Engineer: The target is the Toprim domain of reverse gyrase 2 from Sulfurisphaera tokodaii: TVLFIVESPNKAKTISNFFAKPSIRQLENIRAFETVLEDKILIVAATGGHVYDLTTQNIGIYGVEVQQQNSHFNFIPYYNTIKKCINGHQFTDFEQGNQCPKCHTTQIILDKTATIDALRKLALEADEILIGTDPDTEGEKIAWDIYLALKPFNSNIKRAEFHEV

The starting minibinder is: QLGLSKYEQLIWLRRAERYIKDIAEEGDSPENRAKIALTKVLMQYVRDNYKKETGKNAEDERIADL

This is the structural model for those sequences.
């Protein structure tokens, strides 16, 4: 079984339809598209964009502490999963409560913690994981974050390249 | 060696600009002026590092805001 991870749900659906008609499985807040590629089961899933970002909580300069070490600066980032409140504001608060820093509501419509949990469940099912996000600054960040999040659950992770051979 | 990815350097620069504005809105004080001055030095340090790592100016990059 191969788990293929992409950025967007639409791309995941498109890729899965290149093969046998996929079956759809709902896990937490994501859909996994299961199909057969020759002699392998292929599971395609999407992150829905970034899953982690620097916390919006006031730690250092909005999620980054700076320490001077000898003759250079060391920047220490603090991360949390991305959340979205019912009013559409995105934030990454570091601690519990999940109160929106703009409108102060506690009603959350999206929490990427559930996305990570779903991908970890799929990672445990797979023999191999391929991360096929775009080869740009954002895509590489997403790939790195997914790698770190899944590695404890399945270390057989590779980055799918978009280069000519 | 900075400790931030290319993406994080871009996001942090935007957050640092907001941080300066927020401190200025708190009022003028020696402490707040020092915070603003230090933040500007750190922003230039990050801009220089971004240019060194990528060959591009951080100001010209477009990314989705958080």

Analyst: All structures here, and all verdicts on whether a change strengthens, weakens or preserves binding, are computed rather than measured.

Engineer: The first round is p.Tyr19Leu, in the binder's first helix. How does it fare?

Analyst: It ranks worse than the start. Tyr19 rests against the target's Ile61 and Tyr62, whereas the leucine variant cannot be placed reliably. Leucine may be a poor substitute for a broad ring on that loop.

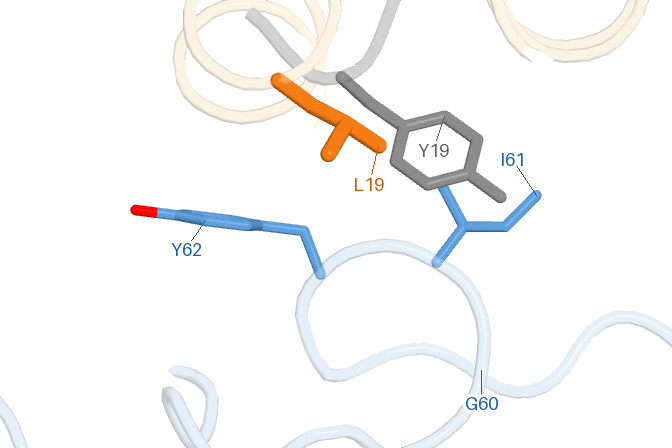
Binder replacement p.Tyr19Leu, with the old side chain gray, the new one orange, and target Gly60, Ile61 and Tyr62 blue. Here and below, any dashes link polar atoms that lie close in one sampled model; the discussion ignores those that don't recur across predictions.

Engineer: What about p.Leu4Thr, in the binder's opening loop?

Analyst: That ranks far worse. Leu4 lies on a hydrophobic patch formed by target Val64, Phe75 and Pro77. Threonine is shorter and more polar, so it probably covers the patch poorly, though no dependable binding arrangement emerges to confirm this.

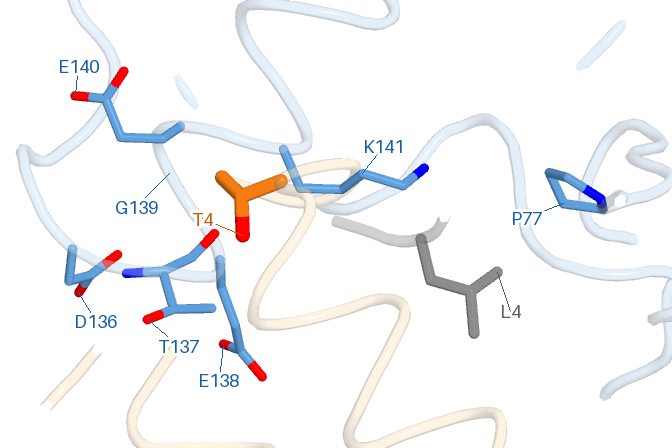
The p.Leu4Thr variant laid onto the earlier design's pose, with target Pro77 and Asp136 through Lys141.

Engineer: And p.Gly3Ser, next door?

Analyst: It ranks worse, so the start stands. Gly3 only grazes target Phe75 and Pro77, and with serine the binder's placement becomes uncertain. The loop may need glycine's backbone freedom.

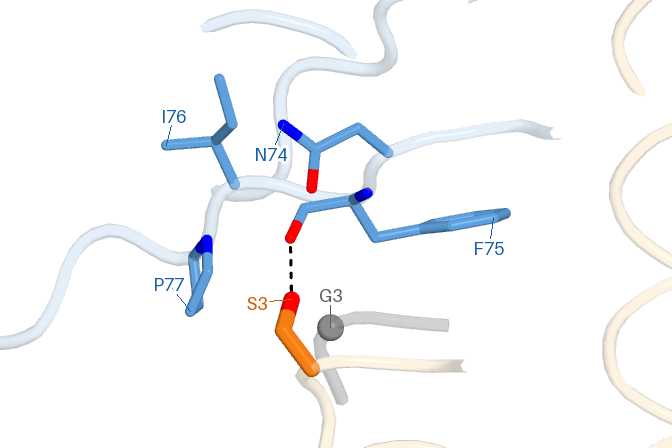
Replacement p.Gly3Ser beside target Asn74, Phe75, Ile76 and Pro77.

Engineer: How does p.Arg14Gln do in the first helix?

Analyst: It ranks better and is carried forward. Neither residue keeps a consistent contact with the target. Elsewhere, binder Leu66 gains packing against target Phe91, binder Leu42 loses it against target Phe75, and binder Asp65 comes near the similarly charged target Asp53. Removing the positive charge may act indirectly, but these mixed shifts don't explain the gain.

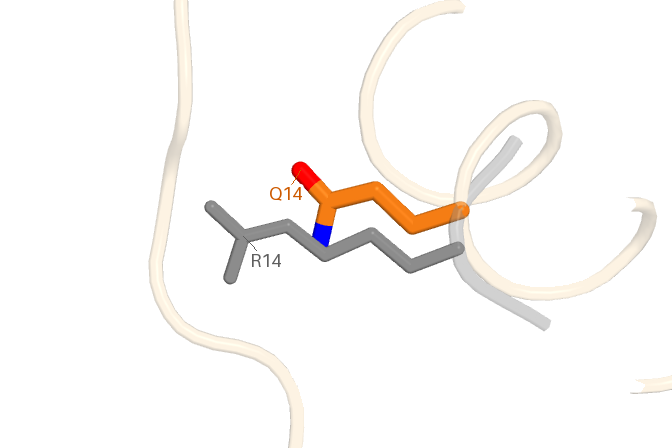
Replacement p.Arg14Gln, with no target residue near enough to draw.

Engineer: On that background, what does p.Tyr19Phe do?

Analyst: The design ranks worse. Phenylalanine still meets target Ile61 and Tyr62, so the contacts offer no explanation. The only chemical loss is the hydroxyl, which suggests that the ring alone is not enough.

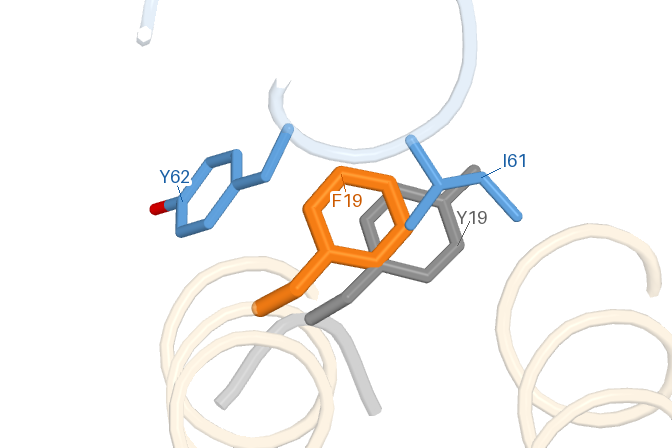
Replacement p.Tyr19Phe with target Ile61 and Tyr62.

Engineer: What happens with p.Val46Phe, in the binder's second helix?

Analyst: It ranks far worse than the best design so far. Val46 sits against target Phe75, and the variant has no convincing docked position. A bulky ring plausibly overfills a space suited to valine.

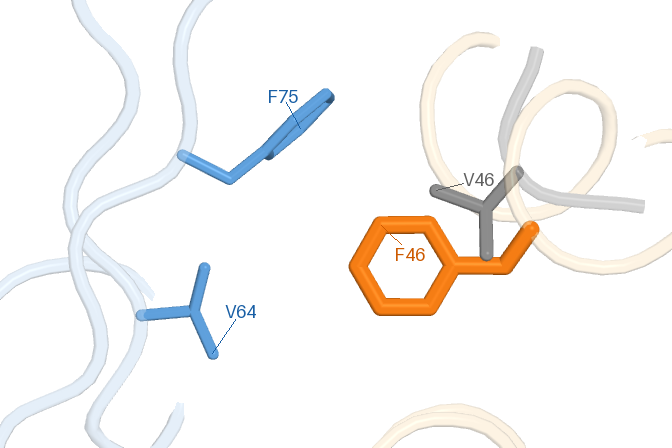
Replacement p.Val46Phe with target Val64 and Phe75.

Engineer: Back in the opening loop, how about p.Gly3His?

Analyst: This one ranks worse. Glycine brushes target Asn74, Phe75 and Pro77. Histidine settles against Pro77, but the backbone-to-backbone hydrogen bond between binder Leu2 and target Phe75 disappears. Together with the serine result, this suggests that a side chain here disturbs how the loop lies along the target strand.

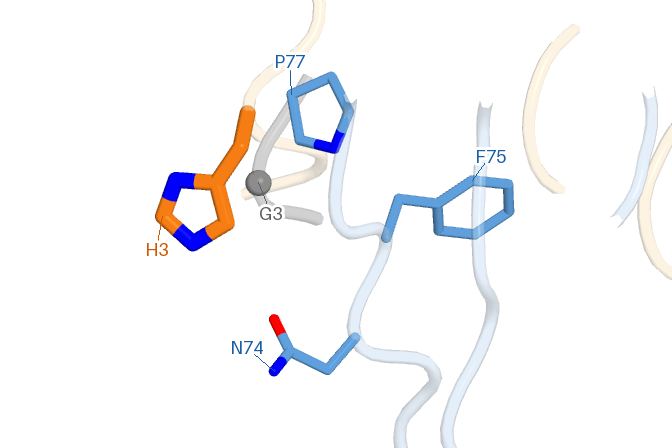
Replacement p.Gly3His near target Asn74, Phe75 and Pro77.

Engineer: And p.Val46Ile in the second helix?

Analyst: Isoleucine ranks worse, although it contacts target Phe75 as valine does. A tight space would fit both replacements here: one extra carbon hurts, and a ring hurts much more.

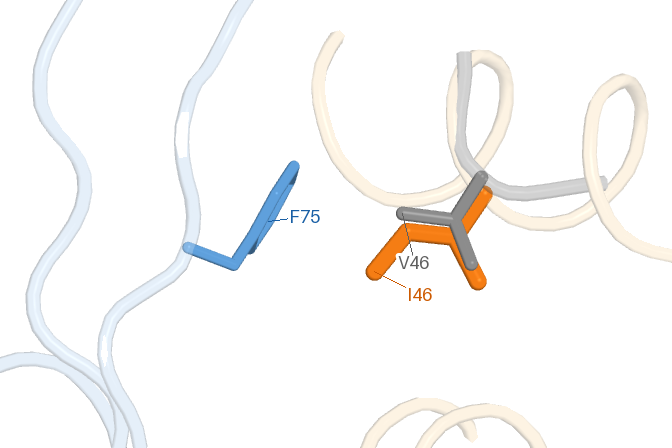
Replacement p.Val46Ile beside target Phe75.

Engineer: The next round is p.Ser5Asn, in the opening loop. What comes of it?

Analyst: It ranks better and joins p.Arg14Gln in the best design so far. Ser5 has no lasting target contact, while asparagine just reaches target Tyr79. The longer polar side chain may help at the rim, but so faint a touch is thin evidence.

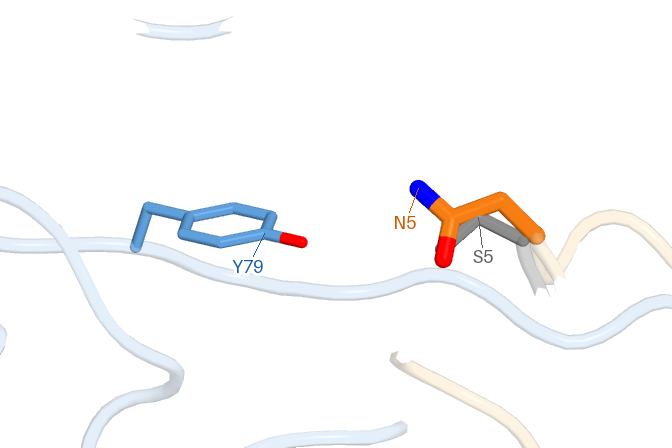
Replacement p.Ser5Asn beside target Tyr79.

Engineer: What does p.Leu42Gln do in the second helix?

Analyst: The variant ranks better, and the replacement is kept. Going into this round, Leu42 contacts target Val66, Phe73 and, once again, Phe75. Glutamine retains Val66 and Phe73, while binder Leu38 and Val41 gain packing against Phe73. Glutamine can pack with its carbon stem while leaving its amide to water, and it may let the helix settle more closely around that ring.

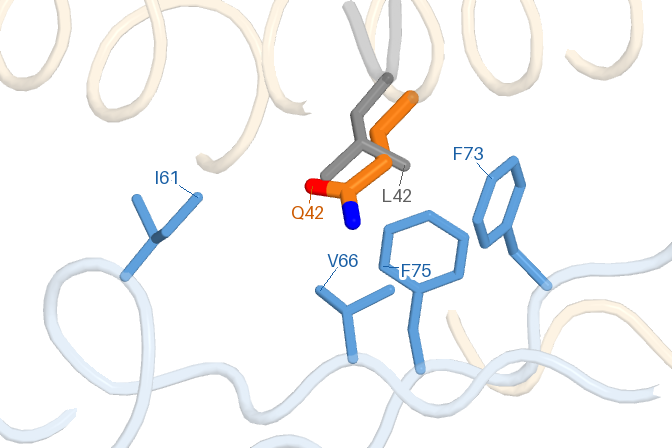
Replacement p.Leu42Gln among target Ile61, Val66, Phe73 and Phe75.

Engineer: With those three in place, how does p.Tyr19Asn fare?

Analyst: It ranks worse. Tyrosine spans target Ile61 and Tyr62, but asparagine holds only Ile61. A small polar amide probably cannot supply the surface that the ring does.

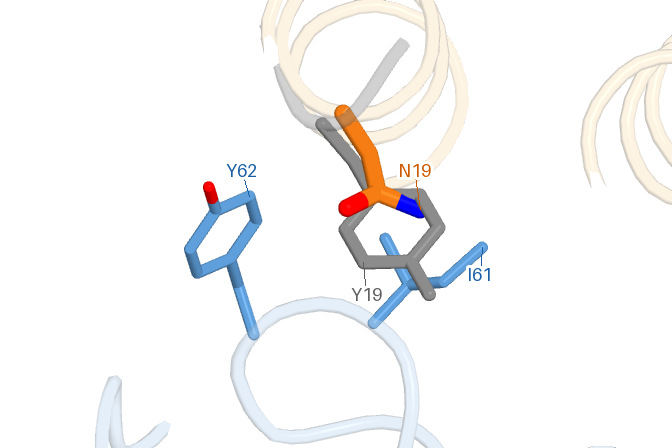
Replacement p.Tyr19Asn with target Ile61 and Tyr62.

Engineer: And its neighbour on the first helix, p.Arg18Glu?

Analyst: That also ranks worse. Arg18 leans on target Tyr62, which glutamate scarcely reaches. Arginine's length and positive charge both suit an aromatic ring, and this replacement removes both, so either could matter.

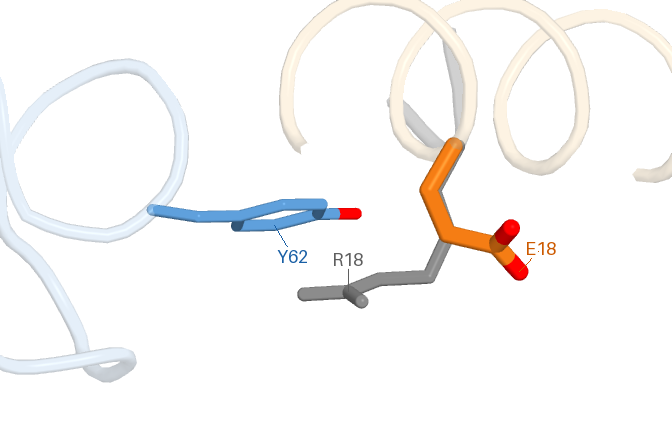
Replacement p.Arg18Glu beside target Tyr62.

Engineer: What about p.Tyr7Glu, early in the same helix?

Analyst: It ranks far worse. Tyr7 nestles against target His50, Thr137 and Lys141 and hydrogen-bonds to Asp53, while glutamate maintains no target contact. Binder Glu8 also loses packing against target Tyr79, binder Arg15 loses its bond to the target's Leu54 backbone, and binder Asp65 is no longer near Asp53. Removing the ring and adding negative charge near an aspartate probably unsettles this whole region.

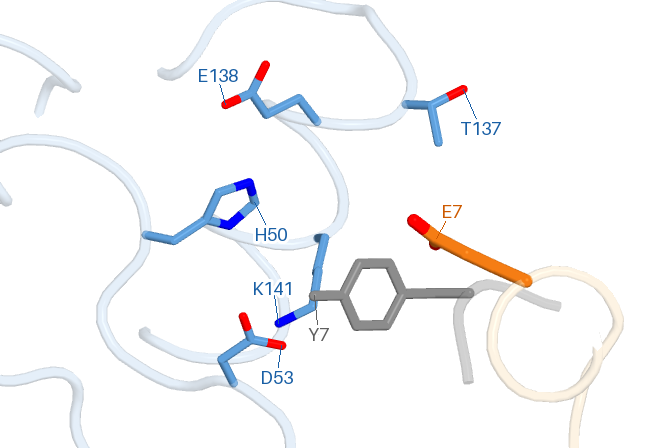
Replacement p.Tyr7Glu with target His50, Asp53, Thr137, Glu138 and Lys141.

Engineer: How does p.Thr39Ile do, in the second helix?

Analyst: The result ranks worse. Threonine only skims target Ile61, whereas isoleucine packs against it. The contacts don't account for the drop, and added hydrophobic contact evidently doesn't guarantee a better prediction.

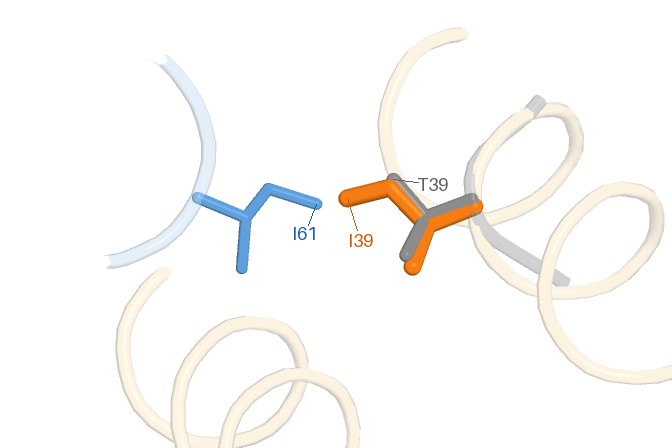
Replacement p.Thr39Ile beside target Ile61.

Engineer: And p.Arg15Ile, in the middle of the first helix?

Analyst: It ranks worse. Arg15 hydrogen-bonds to the target backbone at Leu54, Thr55 and Tyr62, and lies against Leu54 and Tyr62. Isoleucine's side chain cannot donate hydrogen bonds and keeps only the Tyr62 packing. Binder Glu8, Trp12 and Tyr45 also lose packing against target Pro77, Ile61 and Phe75, respectively, so arginine seems to anchor more than its own site.

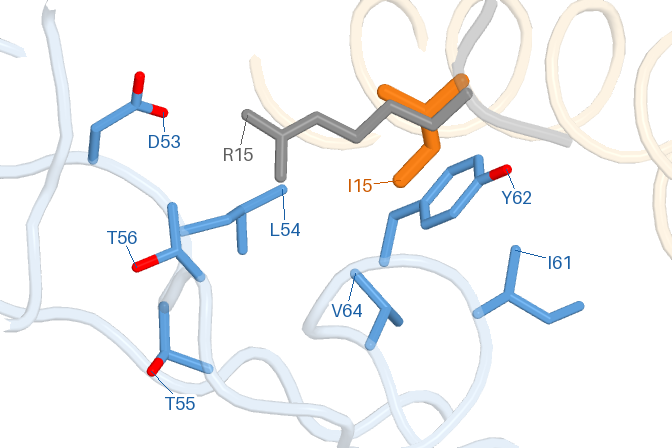
Replacement p.Arg15Ile with target residues including Leu54, Thr55, Ile61 and Tyr62.

Engineer: At the tip of the binder's tail, what does p.Leu66Ala do?

Analyst: Alanine ranks worse. Leu66 reaches target Asp53, Ile82, Gln90 and Phe91, and only Asp53 remains afterwards. A methyl group is probably too short to cover this partly hydrophobic surface.

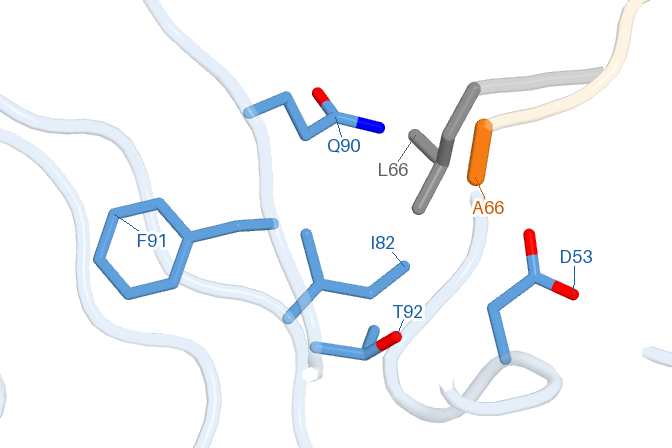
Replacement p.Leu66Ala with target Asp53, Ile82, Gln90, Phe91 and Thr92.

Engineer: What about p.Asp65Glu, just before it?

Analyst: It ranks worse. Binder Asp65 sits near target Asp53, a pairing expected to repel, and glutamate has no persistent target contact. That apparent relief doesn't explain the outcome, though aspartate may suit the tail's shape better.

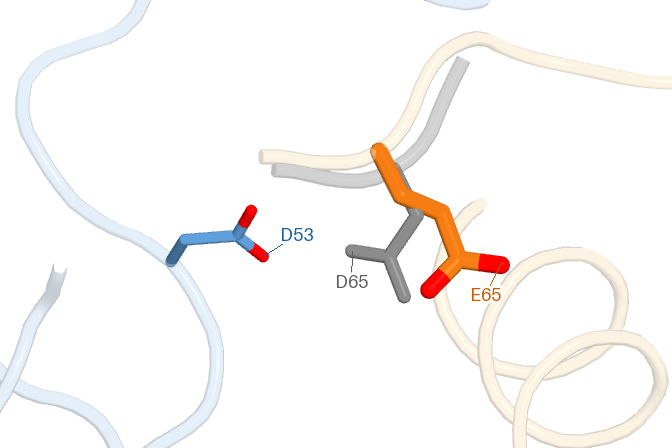
Replacement p.Asp65Glu with target Asp53.

Engineer: How does p.Tyr19Leu fare when made on the best design so far?

Analyst: Again it ranks worse. This time leucine keeps tyrosine's contacts with target Ile61 and Tyr62, but binder Asp22 loses its hydrogen bond to Tyr62, and binder Leu38 comes off target Phe73. Tyrosine may help hold the surrounding interface in position.

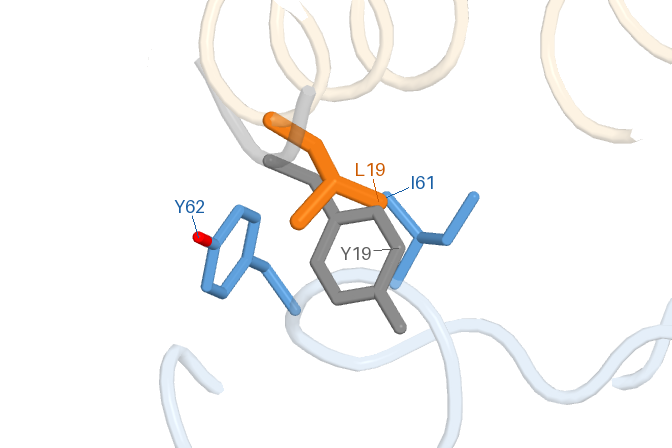
Replacement p.Tyr19Leu with target Ile61 and Tyr62.

Engineer: Which design is best overall?

Analyst: The one carrying p.Ser5Asn/p.Arg14Gln/p.Leu42Gln. It ranks far better than the start, and its interface is predicted with confidence. Its sequence is: QLGLNKYEQLIWLQRAERYIKDIAEEGDSPENRAKIALTKVQMQYVRDNYKKETGKNAEDERIADL

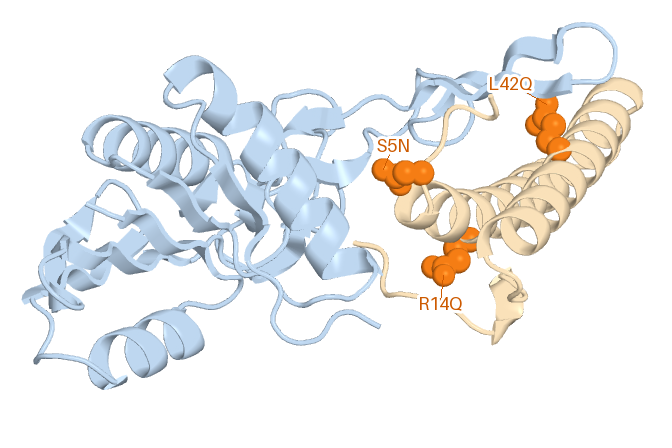
The whole final complex, with the target pale blue, the binder pale orange, and side chains that differ from the start as orange spheres.

Engineer: So what does this target want from a binder?

Analyst: On the binder's first helix, the predictions favor tyrosine at position 7, reaching target His50, Asp53, Thr137 and Lys141, and arginine at 15, bonding to the target backbone. Binder Trp12, Arg18, Tyr19 and Asp22 gather around the target's Ile61 and Tyr62, although Trp12 and Asp22 go untested. At 19, tyrosine is preferred to phenylalanine, leucine and asparagine.

Along the target strand from Phe73 to Pro77, they favor a binder loop with Gly3, a hydrophobic Leu4 and the Leu2 backbone bond intact. The second helix does best with a compact valine at 46 and glutamine at 42, while its Leu38, Val41 and Tyr45 meet target Phe73. The tail is better with Asp65 and a full-sized Leu66. Binder Asn5 and Gln14 are favored too, with little or no direct contact.

The predictions argue most strongly against threonine at binder position 4, glutamate at 7 and a bulky ring at 46. They also disfavor glutamate at 18, giving up Arg15's hydrogen bonds, and adding bulk at 3 or 39, even when that creates new packing.